# Mutating a nanobody against coactosin-like protein

The target is coactosin-like protein from Aspidochirotida, or possibly one domain of it: MSPNIDTDGIYQAYTDVRDDNNETAWALVKYAEDKSMVLHGVGTDYEEMISGLQEDERAYGYVRLVVGDELSKRVKFALITWIGPSVSPMKKAAVSTDKGTIKSVFQQFQIEVQADDLRELKKSELEALIRKAGGANYGTGVRD

The starting binder is a 112-residue nanobody: EVQLVESGGGLVQAGGSLRLSCVASGIIISLHTIAWYRQPPGNERDWVATILLSRTYYADSVKGRFTVSRDNAKNTLYLQMNSLEPEDTATYYCWDWNSRIWGQGTLVTVSS

Folding the sequences together gives this model.
């Protein structure tokens, strides 16, 4: 049996994060007791989301990031897959299938990051990845 | 020092109602993102609801049955739980995302 997903709650949070007029800047999805994927938290500050990631759990984060300089700021979105270093091999293996399920709800993003160490998720690291993936090129660029 | 103290838990029959309180000190709760979590016996802590400024978010399993509210004069967050089911049996915690502090928890037991 495929794991269930609380699609309505997660989708509501996803659309809130994407809405330029909404304060919500991140949504965090985790597994509930029955192993379904459920909305775990929402908030405005990236560091708050990071504080919710535990070494023994899996999580999926969708985050709004503002990148660029004071005169040319752009809103971009990242999908974060967290697989804590203490997560069992069986739970870790399930992530590859479950990623497809969460991407059916978190559909649009500029970068995707999988991490097992919080240092990989420093905001500056994500911003650098976004600039690399979608930044202005010298001459002709590739758009995402 | 930031503290969160839950109360209002107890034994209730299925279909009944209960209101939990989370009293805060050291913060102004209306300025913080505060959430309710629950830990069923022998299981992991599950998210229940969050209040963020004027917005509330609920787990699908409780939507329509549970309501978060706050009383700013008493610096208190409430969780009104209606139509309780045995599956709602858990220790309920409040969590302040801004200060990263848990309360001690209050036990809710729903009997069939």
């Amino acid at each position: 049996m495929s794991p269930n997903i609380d699609t309505d709650g997660i989708y509501q949070a996803y659309t809130d994060v994407r809405d330029d007029n909404n304060e919500t800047a991140w949504a965090l999805v985790k597994y509930a007791e029955d192993k379904s994927m459920v909305l775990h938290g929402v908030g405005t500050d990236y560091e708050e989301m990071i504080s919710g990631l535990q070494e023994d759990e899996r999580a999926y984060g969708y985050v709004r990031l503002v990148v660029g300089d004071e005169l040319s700021k752009r809103v971009k979105f990242a999908l974060i897959t967290w697989i804590g270093p203490s997560v069992s091999p069986m739970k870790k293996a399930a992530v590859s299938t479950d990623k497809g399920t969460i991407k059916s709800v978190f559909q649009q993003f500029q970068i995707e990051v999988q991490a097992d160490d919080l240092r990989e998720l420093k905001k500056s690291e994500l911003e650098a990845l976004i600039r690399k993936a979608g930044g202005a090129n010298y001459g002709t660029g590739v758009r995402d | 020092e930031v503290q969160l103290v839950e109360s209002g838990g107890g034994l209730v029959q299925a279909g009944g109602s209960l209101r939990l309180s989370c009293v805060a000190s050291g913060i102004i709760i209306s300025l913080h993102t505060i959430a309710w979590y629950r830990q069923p016996p022998g299981n992991e802590r599950d998210w229940v609801a969050t209040i963020l400024l004027s917005r509330t978010y609920y787990a699908d399993s409780v939507k329509g049955r549970f309501t978060v509210s706050r009383d700013n004069a008493k610096n208190t967050l409430y969780l009104q739980m209606n139509s309780l089911e045995p599956e709602d049996t858990a220790t309920y915690y409040c969590w302040d995302w801004n200060s990263r502090i848990w309360g001690q928890g209050t036990l809710v037991t729903v009997s069939s």

The site centres on the target's V38–G43 strand, with W26 alongside. Around it lie helices carrying D16 and E48, and a loop containing N22, E23 and T24. The nanobody approaches with both its CDR loops and its framework.

Every structure and binding outcome here is computed, and none is measured. Numbering is sequential along each chain and follows no antibody scheme. Mutations are always in the binder, and each trial is compared with the parent, the best design so far.

## Trial 1: L52S, L53T, R100T

In CDR2, L52 packs against target V42 and G43, and L53 against E23. In CDR3, R100 rests on target S51. For this variant, we'd expect much weaker binding than the parent's. No reliable pose emerges, perhaps because the shorter, polar side chains cover less target surface.

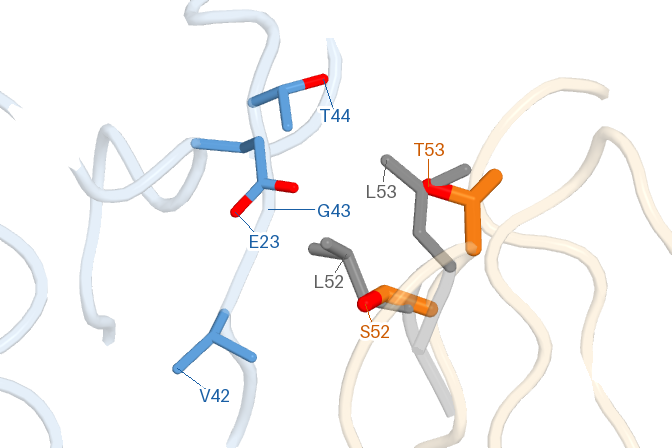
L52S and L53T on the parent's pose near target E23, V42 and G43, with old side chains gray, new ones orange and target residues blue. Throughout, dashed lines are the polar contacts of just the one model drawn; the discussion ignores those that don't recur across predictions.

## Trial 2: L52S, W97R

L52 covers target V42 and G43, while W97 in CDR3 lies across W26, H40, G41 and G52. This pair is predicted to underperform the parent badly. The complex cannot be modelled with confidence. Glycines leave room for a flat ring to approach the backbone, and flexible, charged arginine may fill that space poorly.

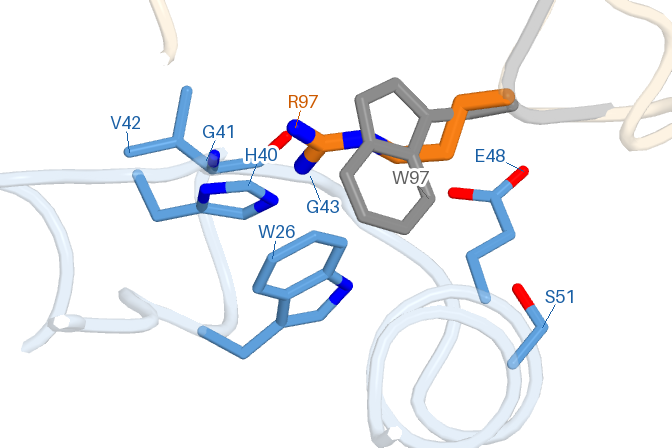
W97R on the parent's pose near target W26, H40 and G41.

## Trial 3: T33L, Y57K

T33 in CDR1 grazes target V42. Y57 in CDR2 hydrogen-bonds to target D16 and T24 and packs against D16, L39 and V42. If these mutations were made, predicted binding would be severely compromised. No dependable pose remains. Lysine could pair with D16 but probably cannot replace the ring's packing.

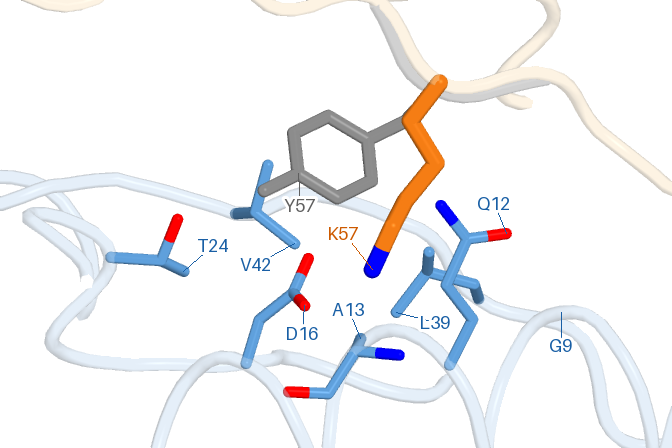
Y57K on the parent's pose near target D16, T24, L39 and V42.

## Trial 4: R55Y, W97H

R55 in CDR2 brushes target D16 and N22, and W97 covers the patch around W26 and G41. With both mutations, the binder is predicted to hold the target far less firmly. Its placement becomes uncertain. Histidine's smaller, more polar ring may leave that patch underfilled, although R55Y could also contribute.

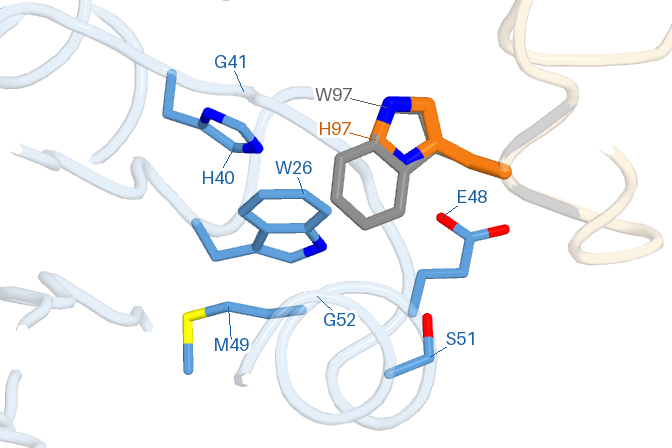
W97H on the parent's pose near target W26, H40, G41 and G52.

## Trial 5: T50V, R55Y

Both CDR2 residues make only glancing contact, T50 with target V42 and R55 with D16 and N22. We'd expect this variant to bind much more weakly than the parent. There is no trustworthy pose, and the parent's faint contacts do not explain so large a change.

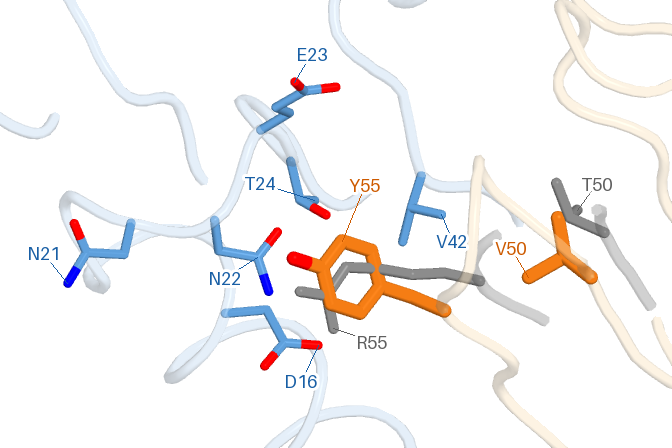
R55Y and T50V near target D16, N22 and V42.

## Trial 6: T50D, R100N

T50 sits just within reach of target V42, and R100 packs against S51. These substitutions are predicted to fall far short of the parent. The binder finds no convincing position. Both make it more negative, which may suit this acidic site poorly, and aspartate is an awkward neighbour for valine.

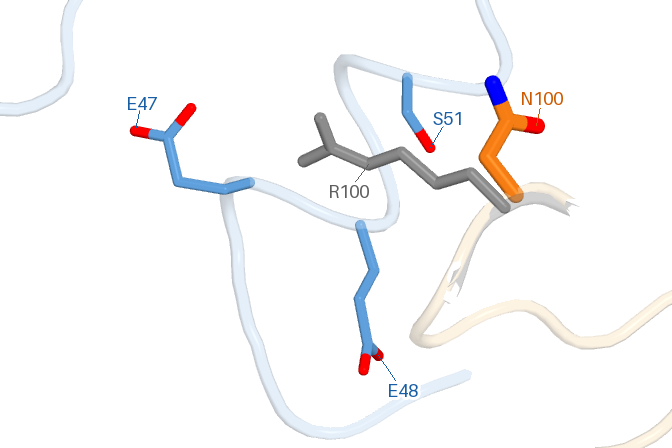
R100N on the parent's pose near target E47, E48 and S51.

## Trial 7: L53Y, W97Y, R100T

L53 touches target E23, W97 the patch around W26, and R100 S51. If all three were replaced, modelled binding would suffer greatly. No pose is well supported. Tyrosine may be too small to stand in for tryptophan, but the accompanying mutations prevent a firm assignment.

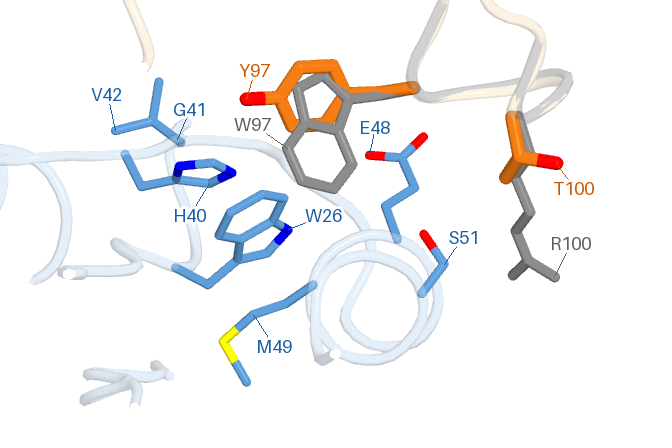
W97Y and R100T on the parent's pose near target W26, H40 and S51.

## Trial 8: R55S, Y57W

R55 lightly touches target D16 and N22, while Y57 bridges D16, T24, L39 and V42. With this pair, the predicted grip on the target is far looser. The model yields no reliable complex. Tryptophan is bulkier than tyrosine and lacks its hydroxyl, so it may fit poorly between helix and strand.

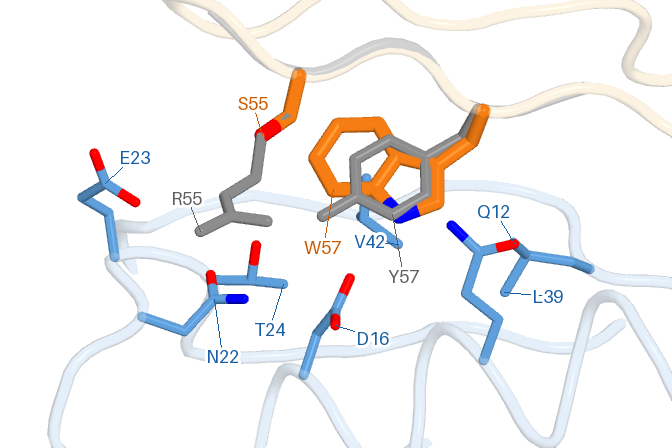
Y57W and R55S on the parent's pose near target D16, N22, T24 and L39.

## Trial 9: T56P, N98H

T56 in CDR2 has no consistent target contact, and N98 in CDR3 hydrogen-bonds to target E48. For this variant, we'd expect much stronger binding, and it becomes the parent.

H98 keeps the hydrogen bond and adds packing against E48, while P56 stays clear of the target. Binder T33 also bonds to E48, and W47 and T50 gain packing on G41 and V42, respectively. Binder L53 loses its packing on E23, Y57 its packing on L39, and D60 its backbone bond to D6. The histidine ring may cover E48 better, or proline may stiffen CDR2.

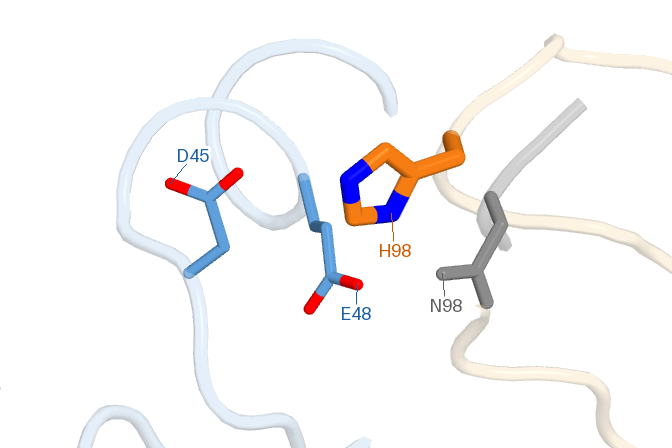
N98H near target D45 and E48.

## Trial 10: S30E, L53G

S30 in CDR1 makes no lasting target contact, and the backbone of L53 now hydrogen-bonds to target E23. This pair is predicted to outperform the parent and is carried forward.

E30 remains away from the target, G53 only skims E23, and binder S54 loses its hydrogen bonds to N22 and E23. These contacts do not account for the gain.

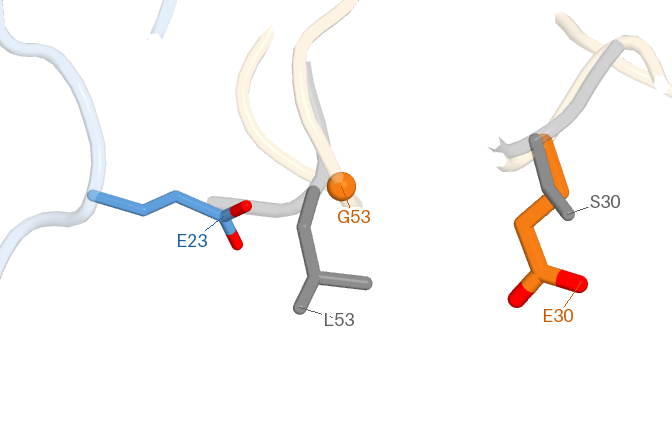
L53G and S30E, with target E23.

## Trial 11: G53L, R55N, P56T

G53 skims target E23, R55 now packs against D16 and forms a salt bridge with it, and P56 has no regular contact. If these mutations were made, two of them reversions, binding would be expected to improve. The variant becomes the parent.

L53 packs on target E23 again, N55 hydrogen-bonds to N22 and T24, and T56 brushes Q12. Binder T33 trades its bond to E48 for one to the V42 backbone. In the framework, E44 gains packing on target E33 and W47 on V38, while Y37 loses its packing on H40 and its bond to that backbone. Asparagine's short amide plausibly suits the polar loop, though its contribution is not isolated.

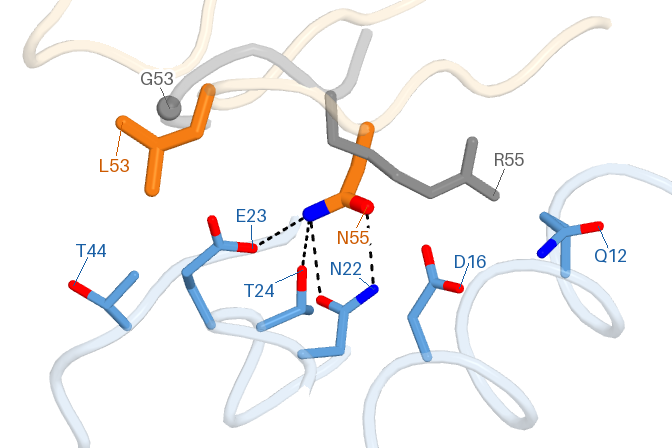
R55N and G53L near target D16, N22, E23 and T24.

## Trial 12: T33S, L52Y, L53V

T33 bonds to the backbone of target V42, L52 packs on V42 and G43, and L53 on E23. With these mutations, the binder is predicted to hold the target much less firmly.

Y52 retains the packing and adds hydrogen bonds to target T44, and V53 still touches E23. Binder W47 gains contact with D6, and H98 bonds to E48. However, S33 merely grazes V42. Losing that backbone bond may matter, but the contacts hardly explain so steep a fall.

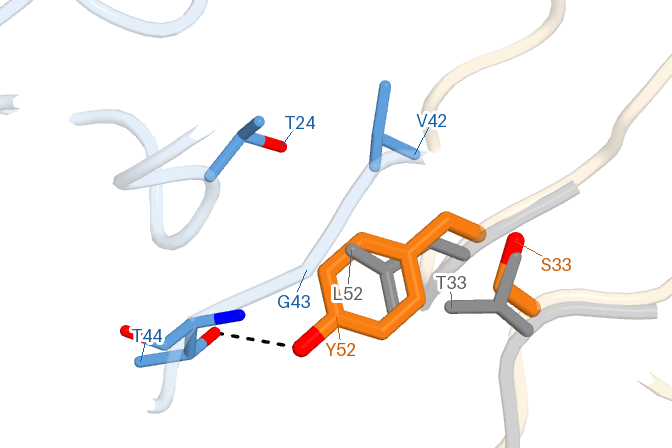
L52Y and T33S near target V42, G43 and T44.

## Trial 13: L52I, Y57T

L52 lies on target V42 and G43. Y57 now packs against Q12, A13, D16, L39 and V42 and hydrogen-bonds to D16. Here we'd expect far weaker binding than the parent's. No credible pose is found. Threonine keeps a hydroxyl but is probably too short to span from helix to strand.

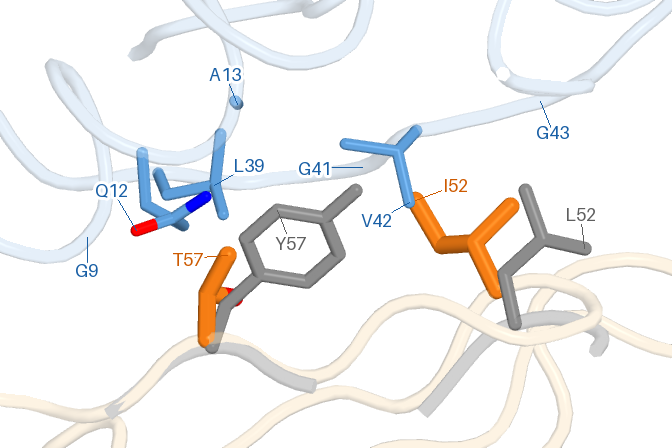
Y57T and L52I on the parent's pose near target A13, L39, V42 and G43.

## Trial 14: S54G, H98T

S54 in CDR2 has no persistent contact, and H98 only brushes target E48 in this parent. The pair is predicted to underperform the parent.

G54 makes no steady contact either. T98 hydrogen-bonds to E48, as does T33, which gives up the V42 backbone. Binder Y37 and W47 gain contacts with H40, and E44 leaves target E33. As in trial 12, the loss of the V42 backbone bond may matter, or glycine may loosen CDR2.

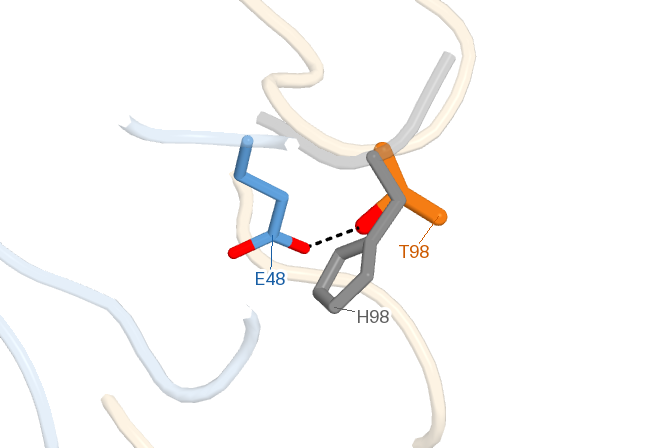
H98T near target E48, with the parent laid onto the variant's pose.

## Trial 15: T33W, W97T

T33 bonds to the target's V42 backbone. W97 packs against W26, H40, G41, E48 and G52 and hydrogen-bonds to H40. If both were mutated, predicted binding would be badly impaired. The binder cannot be placed reliably. Threonine probably leaves a gap at 97, while tryptophan at 33 may crowd the strand.

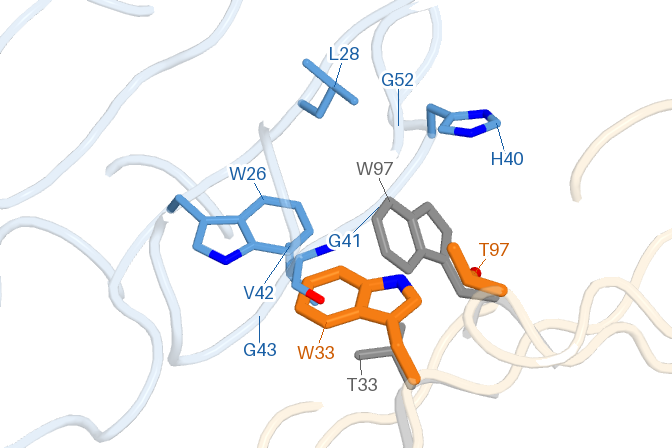
W97T and T33W on the parent's pose near target W26, H40, G41 and V42.

## Trial 16: L53E, Y57F

L53 packs against target E23, and Y57 both packs against and bonds to D16. With these mutations, the modelled hold on the target is far weaker. No convincing complex forms. Phenylalanine lacks the hydroxyl for D16, and glutamate brings like charge toward E23, so either could be responsible.

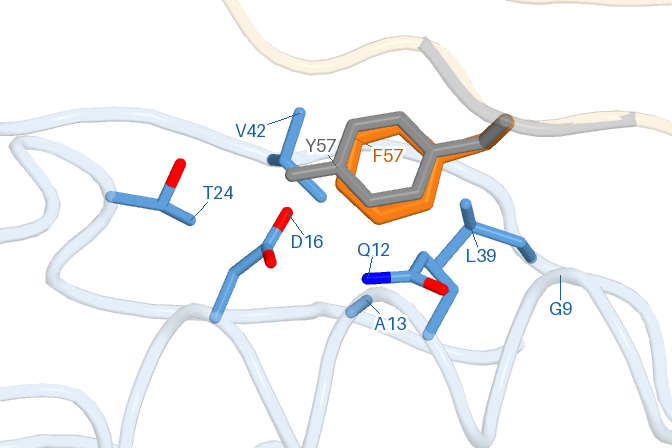
Y57F on the parent's pose near target D16, L39 and V42.

## Trial 17: Y57V, Y58G

Y57 spans the target's helix and strand, while its CDR2 neighbour Y58 grazes D6, D8 and G9. For this variant, we'd expect binding to be much weaker. The pose is unresolved. Removing both rings probably strips away packing, and glycine may make CDR2 more mobile.

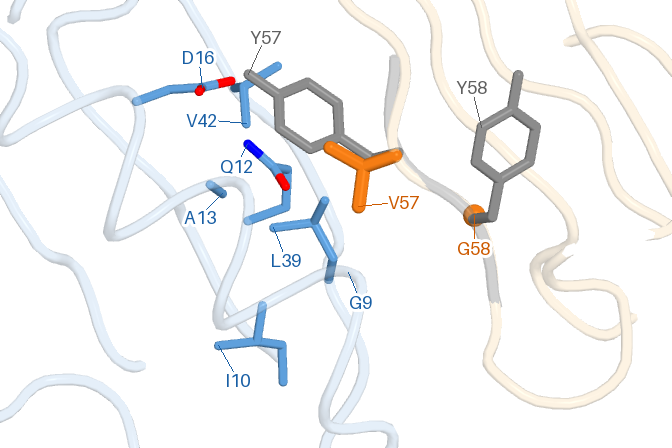
Y57V and Y58G on the parent's pose near target G9, D16, L39 and V42.

## The final design

The best design comes from trial 11: EVQLVESGGGLVQAGGSLRLSCVASGIIIELHTIAWYRQPPGNERDWVATILLSNTYYADSVKGRFTVSRDNAKNTLYLQMNSLEPEDTATYYCWDWHSRIWGQGTLVTVSS

It differs from the start by S30E, R55N and N98H. Its interface is modelled with confidence, and it is predicted to bind much more strongly than the starting nanobody.

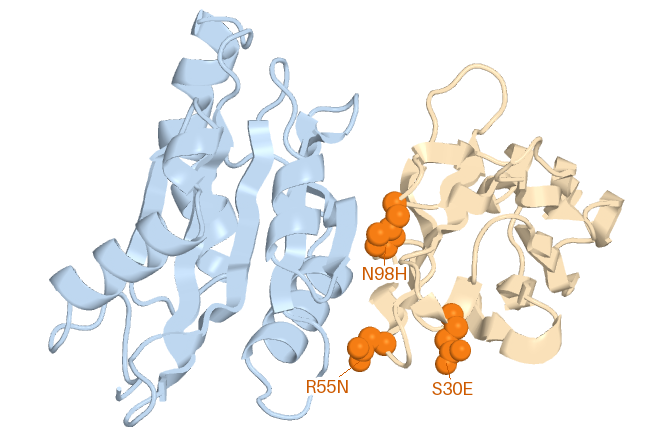
The final complex, with the target pale blue, the binder pale orange and side chains that differ from the start as orange spheres.

## What this target wants from a binder

The predictions favor two aromatic anchors. Binder W97 lays a broad ring over target W26, H40, G41 and G52. Binder Y57 fits between helix and strand and offers a hydroxyl to D16. Every variant replacing either loses a reliable pose, even with another aromatic, although each also carries other mutations.

Around these anchors, the models favor leucine at binder position 52 over target V42 and G43, and threonine at 33 to bond with the V42 backbone. They also favor asparagine at 55 beside N22 and T24, and histidine at 98 near E48. Binder T50 and R100 are best retained, along with framework W47 on target V38 and L39 and D60 beside D6–D8. Position 53 is less constrained, since both leucine and glycine appear in designs with improved predicted binding.

The predictions argue against resizing the anchors, putting bulk at 33, or placing acidic side chains at 50 or 53. They also caution against judging a design by added hydrogen bonds, since variants can gain them and still be predicted to bind less well.